The target is the carrier domain of 3-methylorcinaldehyde synthase from Sarocladium schorii.

Target sequence: QDMIARVKAVMADISGLDISEIKDDSNLADLGIDSLVGMEMTHEIESTLKVELPESEIMSVVDMEGLLQCVAGAL

Starting minibinder sequence: QSLFAAVKALLRRAEGNPALREKVRRVAQVGAEHPELSPEAIQRAGERYLAQGNRPVSLAEAKRAIEAEQQ

Backbone model:
Amino acid sequence: QDMIARVKAVMADISGLDISEIKDDSNLADLGIDSLVGMEMTHEIESTLKVELPESEIMSVVDMEGLLQCVAGAL
Amino acid sequence: QSLFAAVKALLRRAEGNPALREKVRRVAQVGAEHPELSPEAIQRAGERYLAQGNRPVSLAEAKRAIEAEQQ
Repeated sequence: QDMIARVKAVMADISGLDISEIKDDSNLADLGIDSLVGMEMTHEIESTLKVELPESEIMSVVDMEGLLQCVAGAL
Repeated sequence: QSLFAAVKALLRRAEGNPALREKVRRVAQVGAEHPELSPEAIQRAGERYLAQGNRPVSLAEAKRAIEAEQQ
């Protein structure tokens, strides 16, 4: 399964967003993903994709491009 | 220890249990809103709440419990 599609599926499940609302360059705050939702989302991505996302990298992520780069780097 | 690390540890303990995950969200929300509260106290209070089962916890209860752990 496509890594991007898997990440968006996790985000949709956690946030209640429709996958179509999540663009590859969306700003996370504009999607309603604050730091609390982001912590839960990070955990779910790690569990689902079987990766570890380092705190130092994930804490600076503000948009989907950064999130996807962080996940791709952890594979 | 950071808030991120404390919340991650709690989420691992709550895995597969929506009621416990909700408790973690409330504890994490207190931690995010109150940076003066230590991540260690947040994790200890969270672990106690998870051990107590599925009963909901309010933000006010969570804050008091975290403050008590910090003492």

All structures and effects on binding described here are computed predictions, not laboratory measurements.

## Trial 1: positions 4 and 11

Changing binder phenylalanine 4 to threonine and leucine 11 to phenylalanine gives a variant predicted to perform on par with the parent sequence, the best design so far, which is retained. In the binder's first helix, Phe4 rests against target Met39, Thr42, Glu55 and Ile58, whereas Thr4 reaches only Glu55. Phe11 keeps the leucine's contact with target His43 and adds Glu40. A gain at one site may offset a loss at the other.

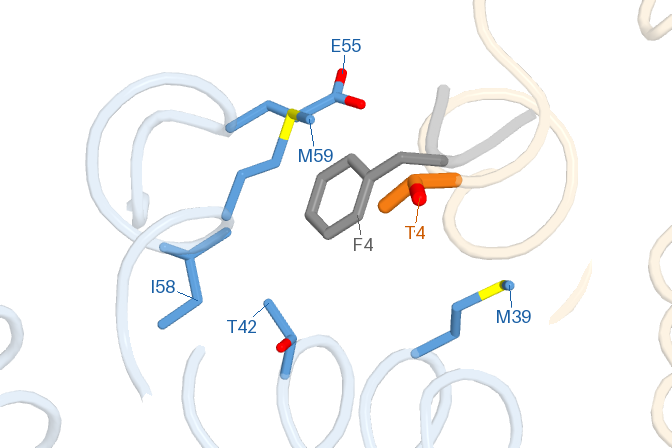
Binder phenylalanine 4 to threonine, with the old side chain gray, the new one orange, and target Met39, Thr42, Glu55, Ile58 and Met59 blue. Only one of the repeated predictions is pictured each time, with dashes for its possible hydrogen bonds; only those that persist from model to model count as bonds in the text.

## Trial 2: position 5

Assessed computationally, alanine 5 to serine appears to make no real difference and is not kept. Either side chain only grazes target Glu55 from the first helix, so the added hydroxyl probably has little to engage. Binder Leu11 gains contact with target Glu40, without evident benefit.

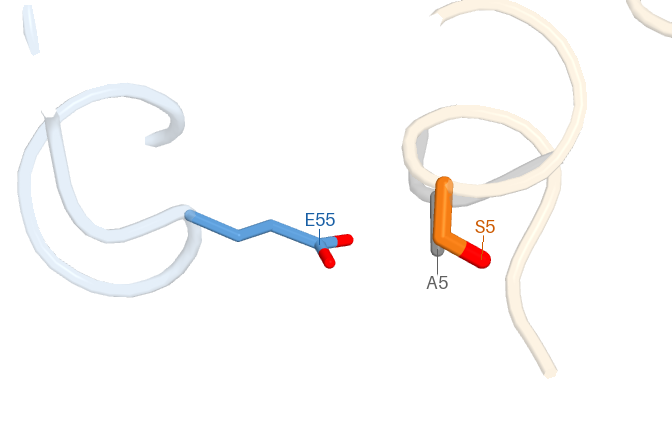
Binder alanine 5 to serine, beside target Glu55.

## Trial 3: position 25

Changing arginine 25 to glycine is expected to weaken the complex greatly. Arg25, in the binder's second helix, forms a salt bridge with target Glu40, and the variant cannot be placed reliably on the target. Glycine removes the complementary charge and may also destabilize the helix.

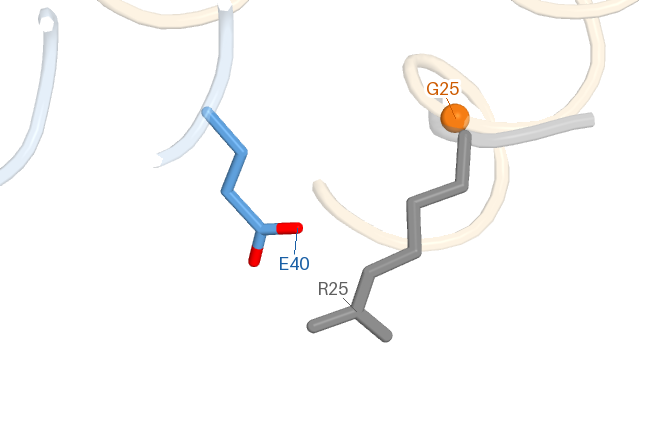
Binder arginine 25 to glycine, beside target Glu40.

## Trial 4: positions 4 and 21

With phenylalanine 4 changed to histidine and arginine 21 to glycine, the modelled binder performs far worse than the parent sequence. Phe4 ordinarily covers the patch around target Met39, while Arg21, in the binder's second helix, forms salt bridges with target Glu40 and Glu44. No dependable binding arrangement emerges, and either poorer nonpolar packing or lost charge pairing could be responsible.

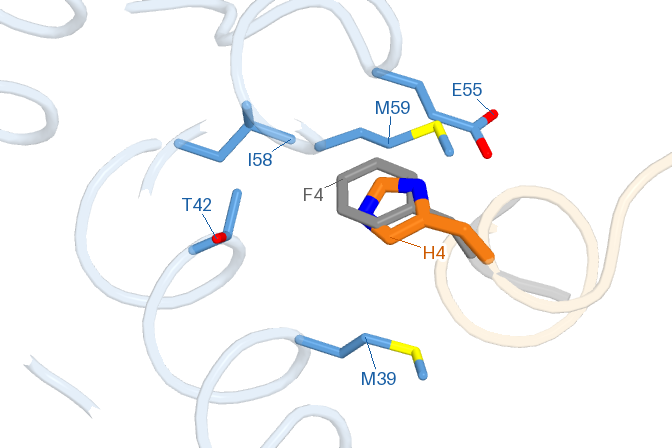
Binder phenylalanine 4 to histidine, with target Met39, Thr42, Glu55, Ile58 and Met59.

## Trial 5: positions 7 and 12

When valine 7 is changed to serine and arginine 12 to histidine, the binder's hold is predicted to loosen sharply. In the parent's first helix, Val7 lies against target Met39 and Arg12 only brushes target His43. The variant's position on the target is uncertain. Placing a small polar group beside methionine is a plausible cause, although neither change is tested alone.

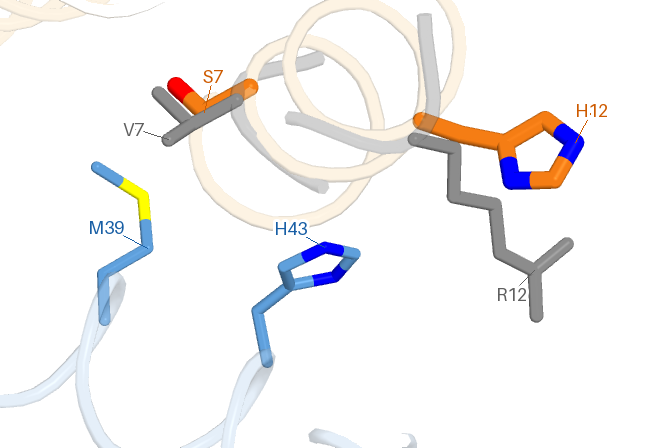
Binder valine 7 to serine and arginine 12 to histidine, with target Met39 and His43.

## Trial 6: positions 12 and 21

The variant changing arginine 12 to threonine and arginine 21 to histidine is predicted to perform worse than the parent sequence. Its contacts cannot be assigned with confidence. Binder Arg12 has little contact to lose, whereas histidine at 21, shorter than arginine and mostly uncharged, is unlikely to preserve the salt bridges to target Glu40 and Glu44. Both changes may nevertheless contribute.

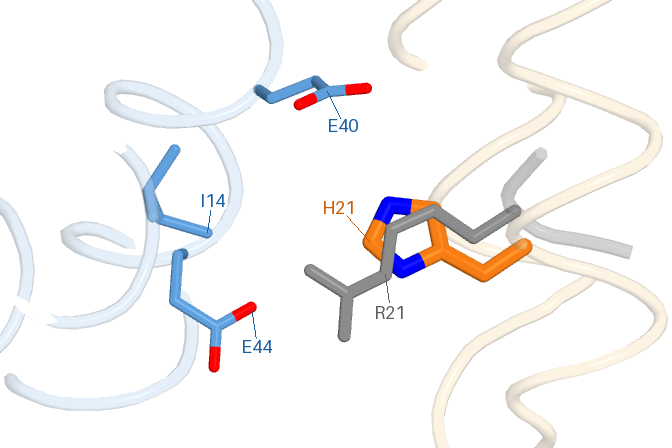
Binder arginine 21 to histidine, with target Ile14, Glu40 and Glu44.

## Trial 7: positions 25 and 29

In computation, changing arginine 25 to tyrosine and glutamine 29 to isoleucine looks like a large setback. These second-helix residues of the parent meet target Glu40 and Leu36, respectively, but the variant yields no trustworthy complex. Isoleucine could in principle suit a leucine neighbour, yet any such benefit seems outweighed, perhaps because tyrosine cannot replace the arginine's charge.

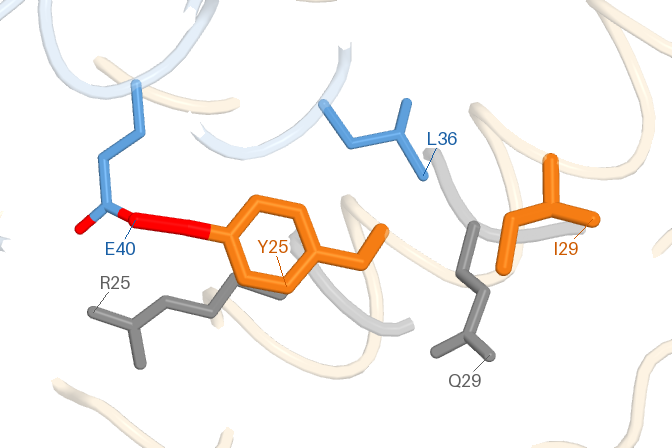
Binder arginine 25 to tyrosine and glutamine 29 to isoleucine, with target Leu36 and Glu40.

## Trial 8: positions 4 and 25

Changing phenylalanine 4 to asparagine and arginine 25 to histidine is expected to leave the complex much weaker. The binder gives up both the ring that meets target Met39 and Ile58 and the arginine that pairs with target Glu40, and its placement becomes unreliable. The loss of Arg25 might suffice, as trial 3 suggests, but the effects are not separated here.

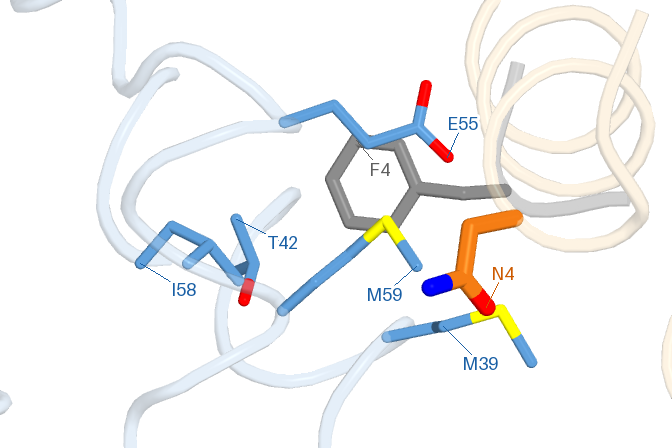
Binder phenylalanine 4 to asparagine, with target Met39, Thr42, Glu55, Ile58 and Met59.

## Trial 9: position 21

With arginine 21 changed to asparagine, the binder's predicted performance falls far below that of the parent sequence. Arg21 lies along target Glu40 and pairs with both Glu40 and Glu44, whereas the variant has no well-defined binding mode. This single change isolates the position and suggests that a short, neutral amide lacks the reach and charge these glutamates require.

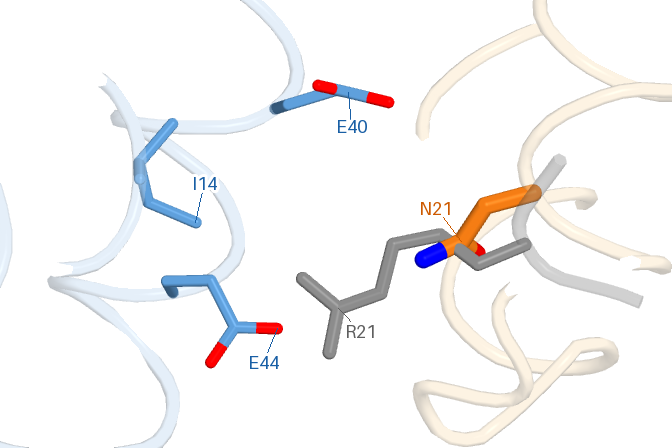
Binder arginine 21 to asparagine, with target Ile14, Glu40 and Glu44.

## Trial 10: position 8

Once lysine 8 is changed to histidine, the binder's hold is expected to loosen. Lys8 extends from the first helix to form salt bridges with target Glu46 and Glu52. The variant has no reliable orientation on the target, probably because histidine is again a poor substitute for a long, positively charged side chain. The starting design remains the parent sequence.

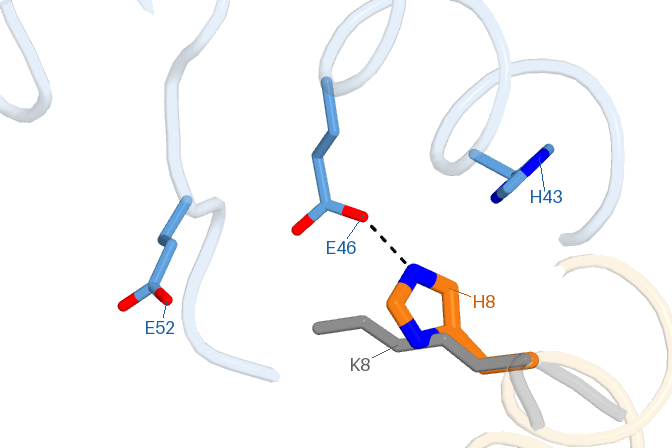
Binder lysine 8 to histidine, with target His43, Glu46 and Glu52.

## Trial 11: position 32

The alanine 32 to leucine variant is predicted to perform far better than the parent sequence. Ala32, in the binder's second helix, touches only target Leu36, while Leu32 spans Ser35, Leu36 and Met39. The larger side chain probably buries nonpolar surface that a methyl group leaves exposed.

Nearby, binder Arg25 now also lies against target Glu40, while binder Leu3 and Gln29 lose their respective contacts with target Met39 and Leu36. Leu32 is carried forward in the new parent sequence.

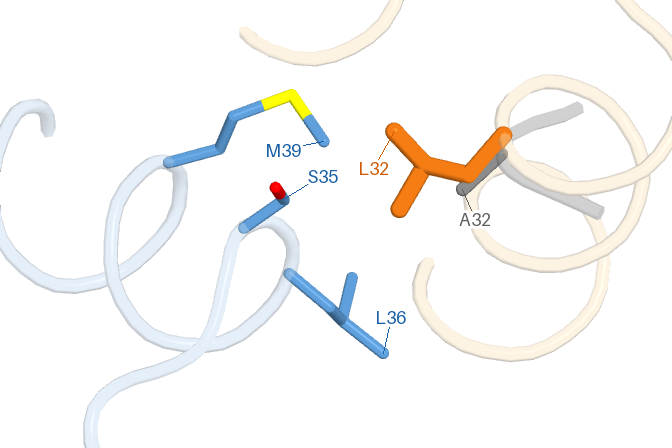
Binder alanine 32 to leucine, with target Ser35, Leu36 and Met39.

## Trial 12: position 4

When modelled, phenylalanine 4 to tyrosine appears about neutral and is not adopted. Binder Tyr4 retains the contacts with target Met39, Thr42, Glu55 and Ile58 and extends to Met59. The shared aromatic ring presumably provides the useful packing, with the hydroxyl tolerated but adding little.

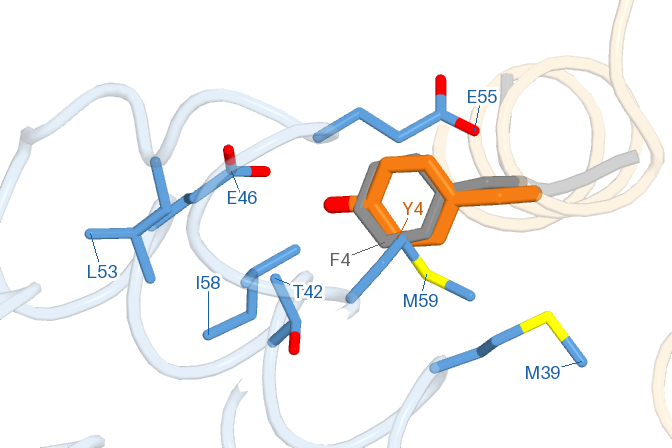
Binder phenylalanine 4 to tyrosine, with target Met39, Thr42, Glu46, Leu53, Glu55, Ile58 and Met59.

## Trial 13: positions 11 and 62

Changing leucine 11 to phenylalanine and alanine 62 to valine is expected to strengthen the complex. Binder Phe11 meets target Glu40 and His43, as Leu11 does in this parent, but its flat ring may fit them more closely. Position 62, in the binder's fourth helix, makes no persistent target contact with either side chain.

Elsewhere, binder Phe4 reaches target Met59, and binder Glu15 gains a hydrogen bond to target Ser47. Neither change can be credited alone, and both enter the parent sequence.

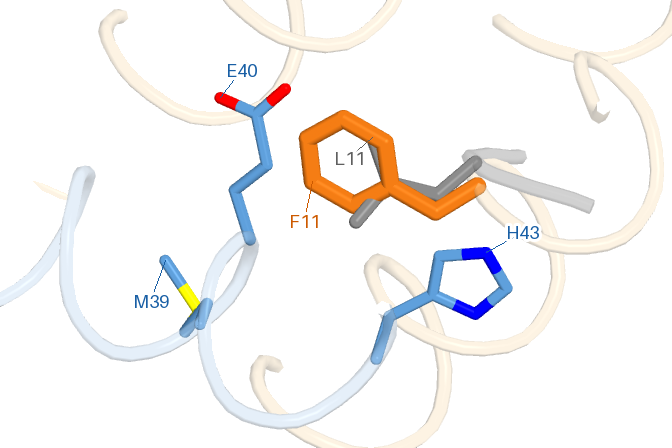
Binder leucine 11 to phenylalanine, with target Met39, Glu40 and His43.

## Trial 14: position 49

With tyrosine 49 changed to leucine, the modelled binder performs better than the parent sequence. Neither residue, in the binder's third helix, consistently touches the target, so the contacts do not explain the result. An effect on the binder's own packing is possible. Leu49 is carried forward.

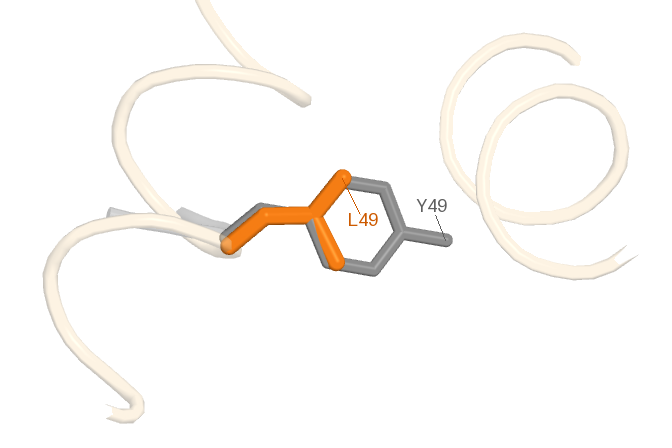
Binder tyrosine 49 to leucine, with no target residue near enough to be drawn.

## Trial 15: an amide at position 11

When phenylalanine 11 is changed to glutamine, the binder's hold is predicted to loosen. Gln11 still meets target His43 and forms a hydrogen bond to the backbone of target Met39, but the ring's contact with Glu40 is lost, as is that of binder Arg12 with target His43.

Other shifts look favourable: binder Lys8 pairs with target Glu52, binder Arg25 and Gln29 touch target Leu36, and binder Glu15 is no longer close to the like-charged target Glu44. These apparently fail to compensate for the aromatic packing, and Phe11 stays.

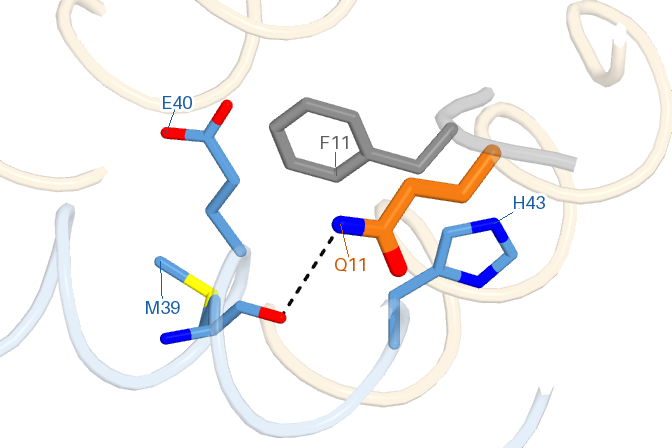
Binder phenylalanine 11 to glutamine, with target Met39, Glu40 and His43.

## Trial 16: an acid at position 11

Evaluated computationally, phenylalanine 11 to glutamate appears far worse than the parent sequence. The ring that lies against target Glu40 and His43 is removed, and no credible bound arrangement is found. Repulsion from target Glu40 could explain why glutamate costs more than the similarly sized but neutral glutamine.

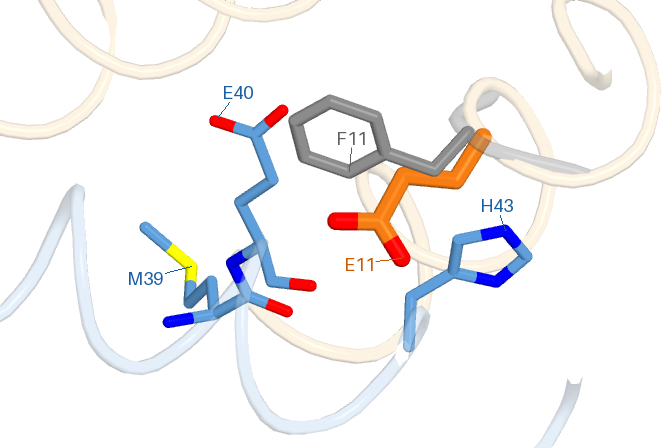
Binder phenylalanine 11 to glutamate, superimposed on the parent's pose, with target Met39, Glu40 and His43.

## What the target favours

The best design combines leucine 11 to phenylalanine, alanine 32 to leucine, tyrosine 49 to leucine and alanine 62 to valine. It is predicted to bind far better than the starting design, and its interface is modelled with confidence.

Final minibinder sequence: QSLFAAVKALFRRAEGNPALREKVRRVAQVGLEHPELSPEAIQRAGERLLAQGNRPVSLAEVKRAIEAEQQ

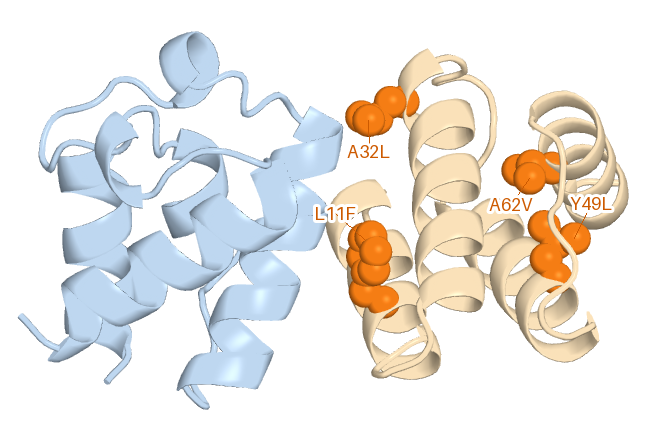
The final complex, with the target pale blue, the binder pale orange, and side chains that differ from the start as orange spheres.

The predictions favour long, positively charged side chains opposite the target's glutamates: binder Arg21 against Glu40 and Glu44, Arg25 against Glu40, and Lys8 against Glu46. They also favour nonpolar coverage of target Leu36 and Met39, most clearly by leucine at binder position 32, with binder Val7 and Phe4 also meeting Met39. Tyrosine serves about equally well at position 4, and threonine is tolerated there when introduced with Phe11. At binder position 11, a large nonpolar side chain suits target Glu40 and His43. Hydrogen bonds from binder Ser2 to target Glu55, and from binder Glu15 to target His43 and Ser47, are present but untested. Away from the interface, leucine is preferred to tyrosine at binder position 49.

The predictions argue against replacing binder residues 8, 21 or 25 with neutral side chains, leaving only alanine at position 32, or placing a polar amide, and above all a negative charge, at position 11.